# Editing an antibody against a Flavobacteriaceae XRE family regulator

Target, an XRE family transcriptional regulator from Flavobacteriaceae: MQRICIYSKDICWITGKSERYARDILRDIRLLHKKKKHQLITIAEACDYLGLPYDQVCELLNRRT

Starting antibody Fv, heavy and light variable domains: VH: QVQLQQPGAELVKPGASVKLSCKASGYDLTYIIFNWVKQRPGQGLEWIGNIYTDSGSTNYNEKFKRKATLTVDTSSSTAYMQLSSLTSDDSAVYYCVRSLYYGGIFLYWGQGTLVTVSA VL: DIVMTQAAPSVSVTPGESVSISCRSSKSLDSSNGNTSLYWFLQRPGQSPQLLIYRVSKRASGVPDRFSGSGSGTAFTLRISRVEAEDVGVYYCLQSTQGSATFGAGTKLELK

Predicted complex (target, then binder):
């Protein structure tokens, strides 16, 4: 089973940066895509925003769960 | 949804100063970068400067460094730009623009304030 | 200081055809993290500018796929295919960093 969604803790893990950084990134992504409060943020959207390779990020996140 | 509210128009006399406001509303107001952009009638866009709400740090286009002063009131989520020593060259529409915190993306634009400098 | 140049002040296009708008920077906009801060905006008559393209090639939410951006280094292009009447307006490129931002002079799109 492969995750589709990303959360602040995941961004901290993949970037090595603070929780505040992760929340700011998720806020930027939400604003950029005009997401409503119930809409989730995908790993693909975060990878695109941060300039990260999707497959490597997915492998990393699935190893942690 | 984020919205930026600016007054529609300001009529001012040469030599005076004016303080333009830009009030942000929405569900996420704590870490905002406000940018200000000038557009004279029939002309292009000029970046004036920005201000970071979390630190109060400012950056100015050198052309506007002695013309504009940017401030922010975080308690009311309102950014201000004071324009000093007004001349006819200052007659323009002034937009406030919220950029994303990381990446410098000018995403949300106010409707602009038309400043008219006339005797 | 980075200067942004849009060499064409206007372009005329027949509805349904394609057009390209160019923007050049005086210095390379490539960045070490791969996120080139080059943007395209449309200002329709009587309206505030609206974001079309961010980071060279990414379409903003709600922007039709007939708008596309490309380029790197100092040369960038906005392509509009199947041009429609609602596409009329002035197109601006922007470079933006934490401490500065510079717009091109704009390119007006008109229909023949």

The site is mostly helical. It offers nonpolar and aromatic surface at target Y21, I25, L31, L32 and Y49, acids at D24, D28 and D48, and basic residues including R20, R27 and K34. Binder residues are marked heavy or light and numbered sequentially along each chain, not by an antibody scheme.

All structures and outcomes here are computed predictions, not measurements. Each step is compared with the current lead, initially the starting design.

## Step 1: heavy Y to P at position 108

Problem: Heavy Y108, in CDR-H3, packs against target L31 and hydrogen-bonds to its backbone. Would discarding the proline variant mean missing a better binder?

Solution: No, predicted binding declines, and the model cannot place the antibody reliably. Proline removes the tyrosine's contacts, but its restriction of the loop backbone may be the greater burden.

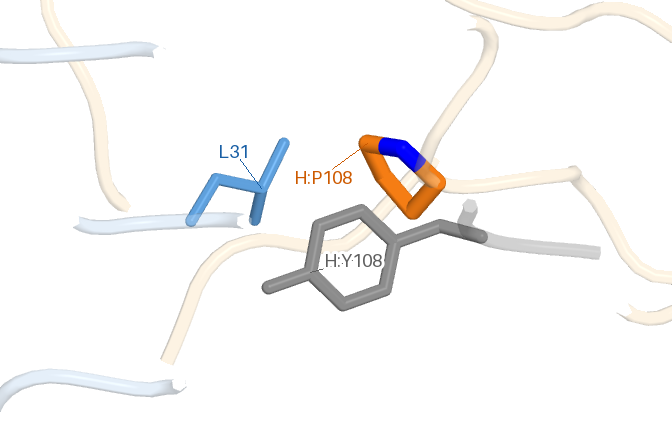
Heavy Y108P beside target L31, with the old side chain gray, the new one orange and target residues blue. These views use one predicted model apiece and draw its polar contacts as dashes; the description keeps to bonds found in a majority of the models.

## Step 2: heavy Y to I at position 31 and Y to E at position 102

Problem: Heavy Y31, in CDR-H1, rests on target R20. Heavy Y102, in CDR-H3, covers target Y21 and I25 and makes a backbone hydrogen bond to Y49. What happens to predicted binding?

Solution: Decline. No dependable pose emerges. Glutamate plausibly suits neither the nonpolar patch nor the nearby acids, though either edit could be responsible.

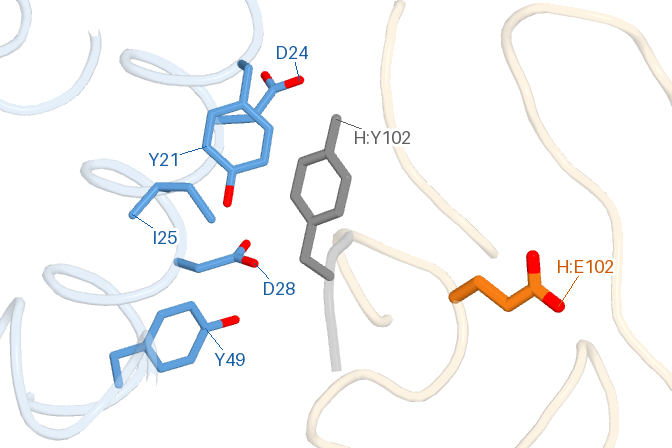
Heavy Y102E, overlaid on the earlier design's pose, with target Y21, D24, I25, D28 and Y49.

## Step 3: heavy Y to F at position 31 and light N to G at position 35

Problem: Heavy Y31 lies against target R20, while light N35, in CDR-L1, only grazes target L50 and G51. Upgrade or downgrade?

Solution: Neither; the prediction is a sideways move. Heavy F31 still meets R20, suggesting the hydroxyl is dispensable, and light G35 makes no lasting contact.

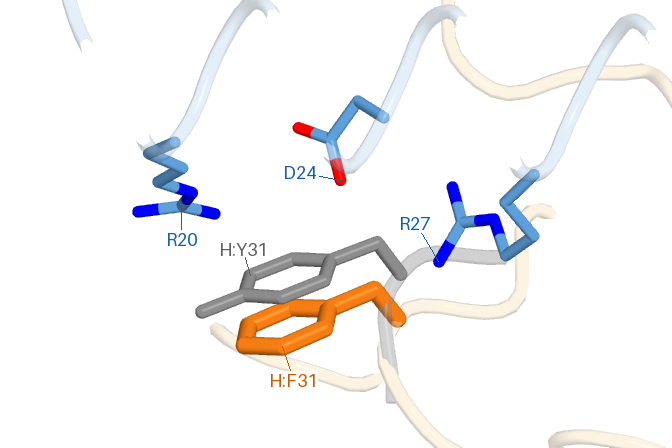
Heavy Y31F with target R20, D24 and R27.

## Step 4: heavy L to I at position 100

Problem: Heavy L100, in CDR-H3, nestles among target D28, L31, L32 and Y49. Does its isomer make a weaker binder?

Solution: Yes, it is predicted to be weaker, with an uncertain pose. Isoleucine is just as greasy but branches nearer the backbone, so shape appears to matter here.

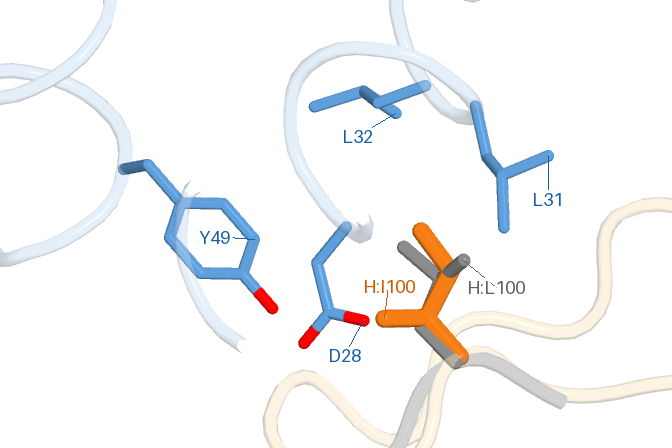
Heavy L100I with target D28, L31, L32 and Y49.

## Step 5: heavy L to N at position 100

Problem: Asparagine roughly copies the branching of heavy L100 against the same four target residues. Does it reduce affinity?

Solution: Yes, computed affinity seems to decrease, and the placement is again unreliable. A polar amide probably pays to shed water beside the target's leucines and gains little in return.

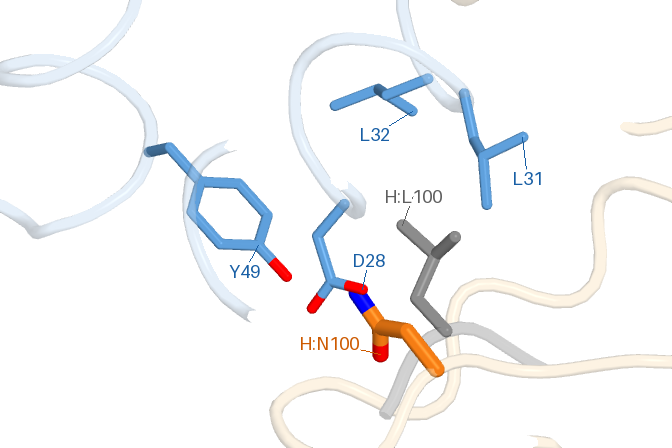
Heavy L100N, overlaid on the earlier design's pose, with target D28, L31, L32 and Y49.

## Step 6: heavy Y to G at position 108

Problem: Glycine removes the side chain with which heavy Y108 grips target L31. Would dropping this variant cost us a better binder?

Solution: No, it is predicted to bind about the same. Heavy G108 has no stable contact, and heavy Y102 loses its bond to target Y49. However, heavy L107 reaches target L32 and light S61 bonds to the backbone of target H33, which may compensate. This points to backbone restriction as proline's problem in step 1.

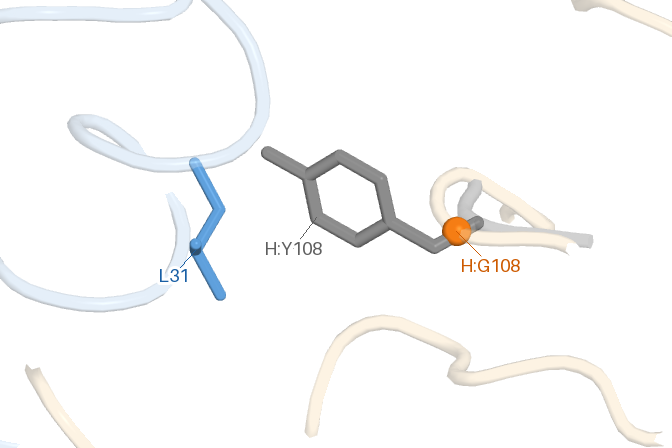
Heavy Y108G with target L31.

## Step 7: heavy Y to K at position 101

Problem: Heavy Y101, in CDR-H3, makes only a backbone hydrogen bond to target D28. What verdict describes the predicted effect of lysine?

Solution: Improvement. Heavy K101 keeps that bond, packs against target D24 and forms a salt bridge with it. The charge pair apparently outweighs repulsion from nearby target R20. This variant becomes the current lead.

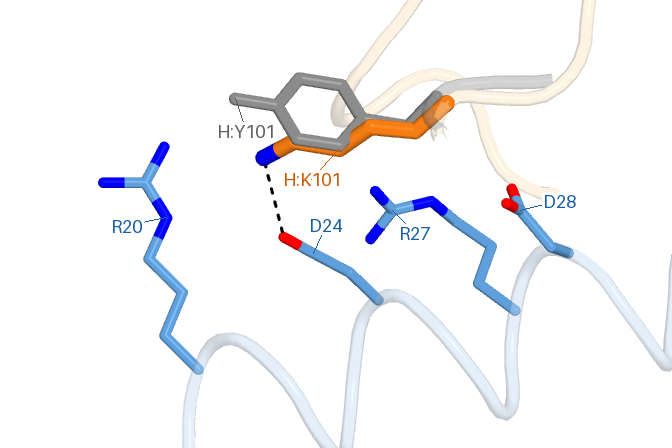
Heavy Y101K with target R20, D24, R27 and D28.

## Step 8: heavy L to V at position 100 and Y to W at position 102

Problem: Heavy L100 sits among target D28, L31, L32 and Y49. Heavy Y102 now touches target Y21, D24, I25 and Y49, with backbone hydrogen bonds to D28 and Y49. Is this pair an upgrade or a downgrade?

Solution: A large predicted downgrade, with no trustworthy pose. Valine may underfill one space while tryptophan crowds the other, but their effects cannot be separated.

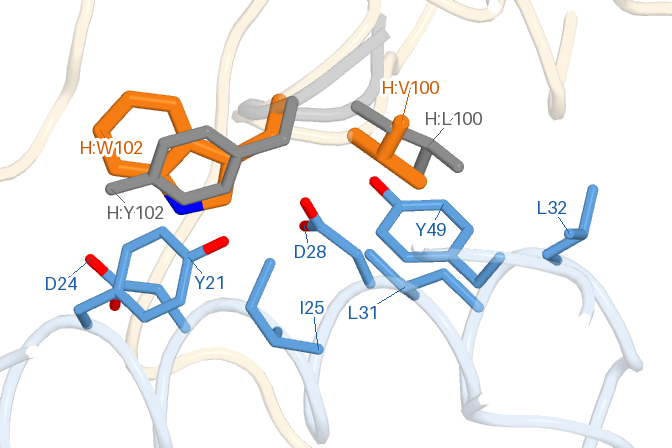
Heavy Y102W and L100V with target Y21, D24, I25, D28, L31, L32 and Y49.

## Step 9: heavy L to F at position 107

Problem: Heavy L107, in CDR-H3, leans on target L31. Does phenylalanine weaken the binder?

Solution: Yes, in the prediction. Heavy F107 still touches L31, and heavy G103 gains a backbone bond to target Y49. Yet heavy D28 leaves target R27, heavy D54 loses its salt bridge to target R20, and heavy Y108 loses its bond to L31. The larger ring may shift the whole fit.

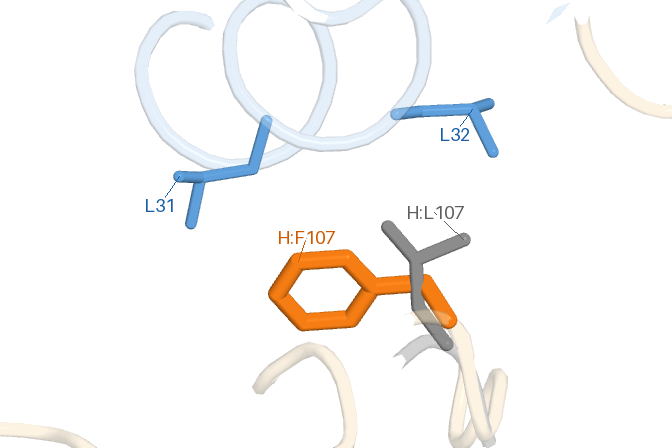
Heavy L107F with target L31 and L32.

## Step 10: heavy L to Q at position 100

Problem: Glutamine offers a longer reach than heavy L100 toward target D28, L31, L32 and Y49. Does affinity fall?

Solution: Yes, predicted affinity falls sharply, and the model settles on no clear pose. Taken with the earlier edits, this suggests the position needs both leucine's shape and its nonpolar character.

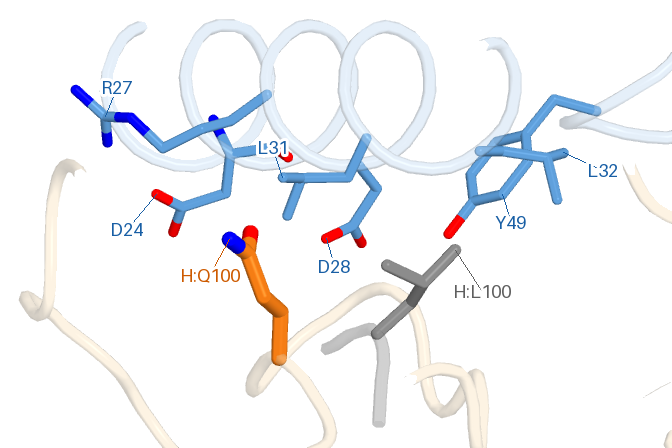
Heavy L100Q with target D24, R27, D28, L31, L32 and Y49.

## Step 11: light N to H at position 33

Problem: Light N33, in CDR-L1, just brushes target G51. Would we miss a better binder by passing over histidine?

Solution: No, predicted binding is about the same. Light H33 finds no steady partner, so the position is probably too peripheral to matter much.

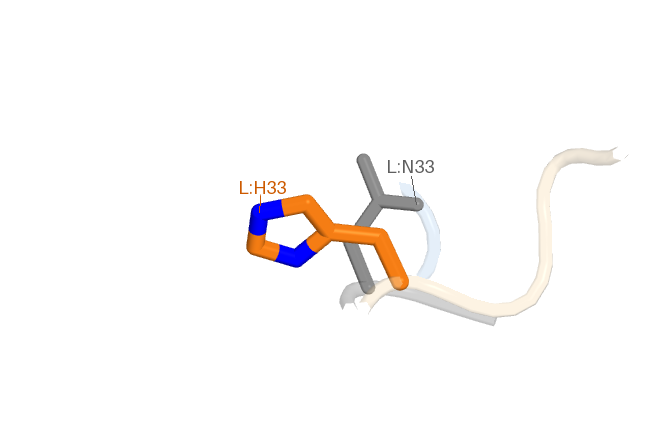
Light N33H, with no target residue near enough to draw.

## Step 12: heavy Y to I at position 102 and L to G at position 107

Problem: Heavy Y102 spans target Y21, D24, I25 and Y49 and bonds to D28 and Y49, while heavy L107 touches target L31. What is the predicted consequence?

Solution: Decline, and a steep one, leaving the pose in doubt. Losing the broad ring and loosening the loop could both contribute.

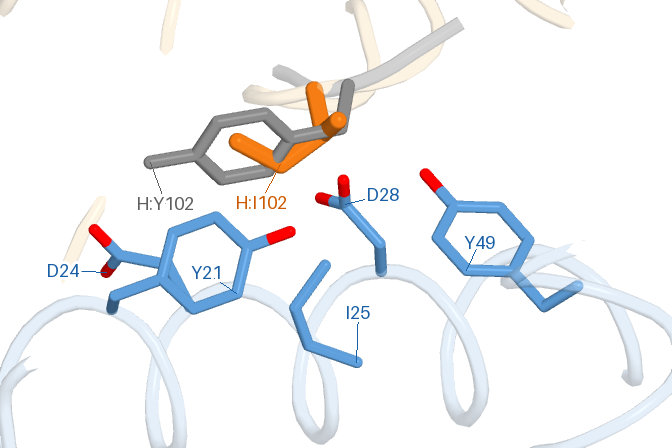
Heavy Y102I with target Y21, D24, I25, D28 and Y49.

## Step 13: heavy L to W at position 107 and light R to Y at position 55

Problem: Heavy L107 contacts target L31. Light R55, in CDR-L2, lies along target Y49 and hydrogen-bonds to its backbone. Do two aromatics make an upgrade or a downgrade?

Solution: A large downgrade is predicted, with no reliable placement. Tryptophan may repeat the crowding suspected in step 9, and tyrosine may not reproduce arginine's bond. Neither effect is isolated.

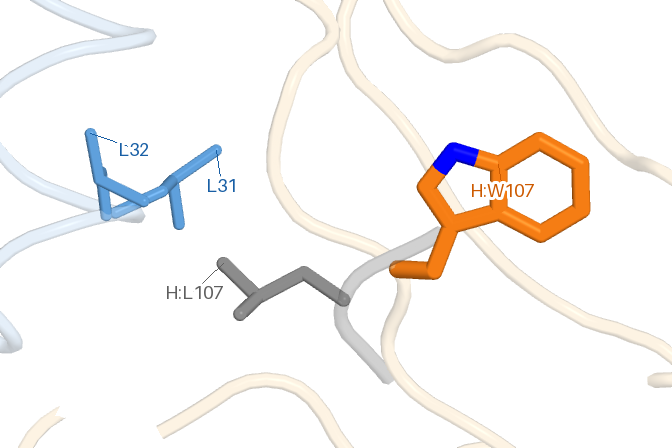
Heavy L107W, overlaid on the earlier design's pose, with target L31 and L32.

## Step 14: heavy D to M at position 28 and R to I at position 98

Problem: Heavy D28, in CDR-H1, packs against target R27. Heavy R98, in CDR-H3, touches target L31 but brings its positive charge close to R27. Is the variant a weaker binder?

Solution: No, modelled binding is essentially unchanged. Heavy M28 stays on R27, heavy I98 loses steady contact, and heavy I105 picks up target L32. Relief from repulsion may offset the lost packing. Neither edit is kept.

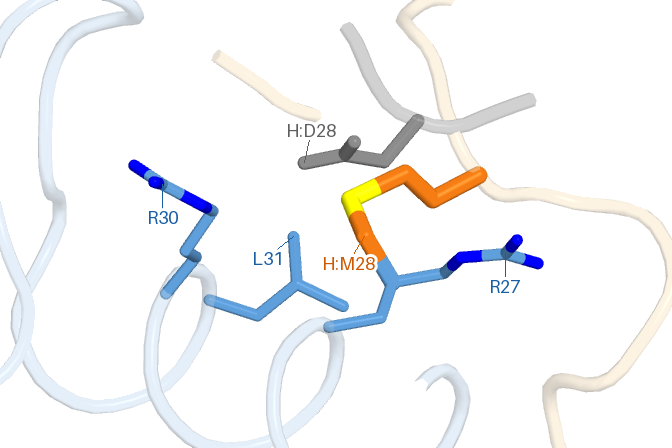
Heavy D28M with target R27, R30 and L31.

## Step 15: heavy D to P at position 28 and L to P at position 107

Problem: Heavy D28 rests on target R27, and heavy L107 on target L31. Do two prolines reduce affinity?

Solution: No, predicted affinity seems to increase. Heavy P28 packs against target R27, R30 and L31, while heavy P107 has no stable contact. Heavy Y27 gains target K37 and heavy Y108 gains K34, although heavy L100 lets go of L32. The prolines may hold their loops in favorable shapes, but neither earns the credit alone. Both join the current lead.

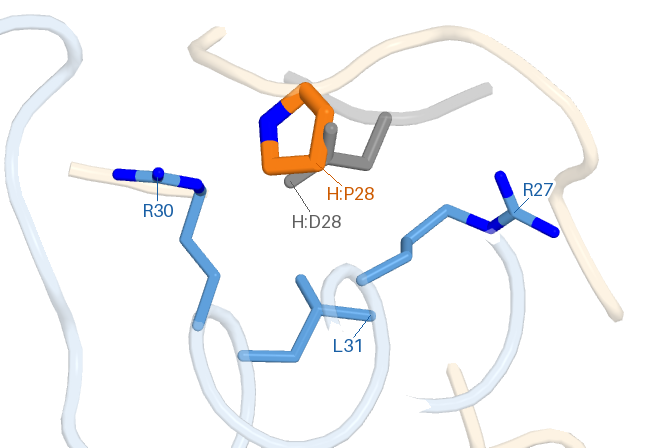
Heavy D28P with target R27, R30 and L31.

## Step 16: heavy I to S at position 105 and light R to G at position 55

Problem: Heavy I105, in CDR-H3, now packs against target L32, and light R55 holds target Y49 through packing and a hydrogen bond. Would setting this variant aside mean missing a better binder?

Solution: No, predicted binding drops greatly and the pose becomes uncertain. Both edits strip away contacting side chains, so either or both could explain it.

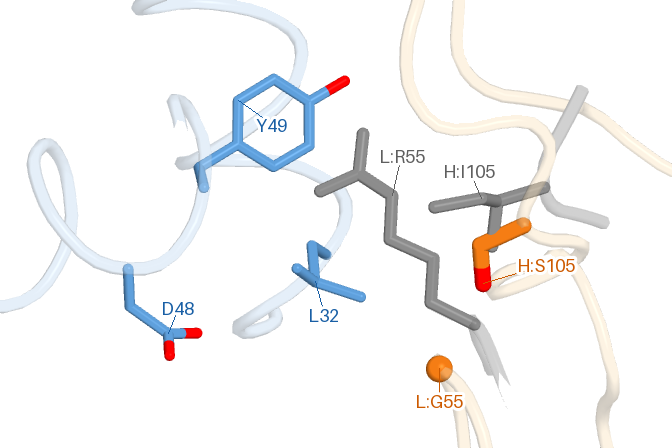
Light R55G and heavy I105S with target L32, D48 and Y49.

## Step 17: heavy Y to Q at position 108 and light Y to S at position 54

Problem: Heavy Y108 bonds to the backbone of target L31 and packs against L31 and K34. Light Y54, a framework residue, touches target L32. Which word sums up the predicted effect?

Solution: Decline, by a wide margin, with no convincing pose. Since an earlier lead tolerated glycine at heavy 108, suspicion falls on losing the light-chain ring, but this pair cannot settle it.

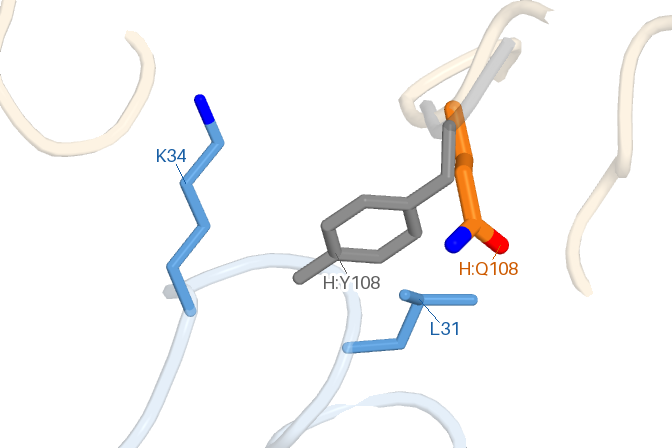
Heavy Y108Q with target L31 and K34.

## Step 18: heavy G to A at position 103 and light Y to W at position 54

Problem: Heavy G103, in CDR-H3, has no consistent target contact, and light Y54 touches target L32. Upgrade or downgrade?

Solution: A predicted upgrade. Heavy A103 packs against target Y49, and light W54 spreads across target L32, D48 and Y49. Together, the additions seem to outweigh losing heavy D54's salt bridge to target R20 and heavy Y102's backbone bond to Y49. Both edits are kept.

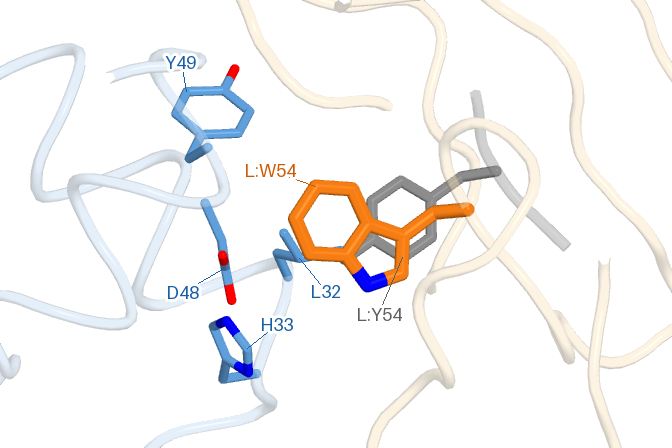
Light Y54W with target L32, H33, D48 and Y49.

## What this target wants from a binder

The best design overall comes from step 18 and carries heavy D28P, Y101K, G103A and L107P with light Y54W. It is predicted to bind far better than the start, with a confidently modelled interface.

Final sequence: VH: QVQLQQPGAELVKPGASVKLSCKASGYPLTYIIFNWVKQRPGQGLEWIGNIYTDSGSTNYNEKFKRKATLTVDTSSSTAYMQLSSLTSDDSAVYYCVRSLKYAGIFPYWGQGTLVTVSA VL: DIVMTQAAPSVSVTPGESVSISCRSSKSLDSSNGNTSLYWFLQRPGQSPQLLIWRVSKRASGVPDRFSGSGSGTAFTLRISRVEAEDVGVYYCLQSTQGSATFGAGTKLELK

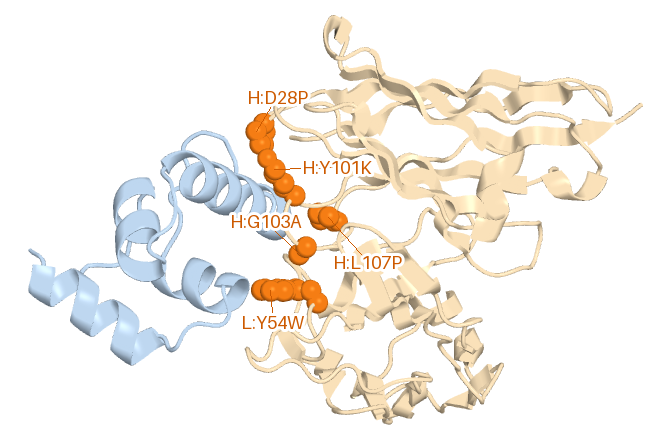
The final complex, with the target pale blue, the binder pale orange and side chains that differ from the start as orange spheres.

The predictions favor an interface centered on CDR-H3: leucine at heavy 100 against target D28 and Y49, a positive lysine at heavy 101 for target D24, and tyrosine at heavy 102 over target Y21 and I25.

Around target L32 and Y49, they favor close packing from heavy A103, heavy I105 and a large aromatic at light 54, with light R55 bonding to the Y49 backbone. Heavy P28, against target R27, R30 and L31, is favored together with heavy P107, which makes a backbone hydrogen bond to target K34 in the final model. The evidence for all these positions comes from paired edits.

The predictions argue against polar or beta-branched replacements at heavy 100, bulky aromatics at heavy 107 and proline at heavy 108. Every variant replacing heavy Y102 or light R55 also fares worse, though always alongside another edit. The changes tried at light 33 and 35, on the fringe of the site, offer no predicted gain.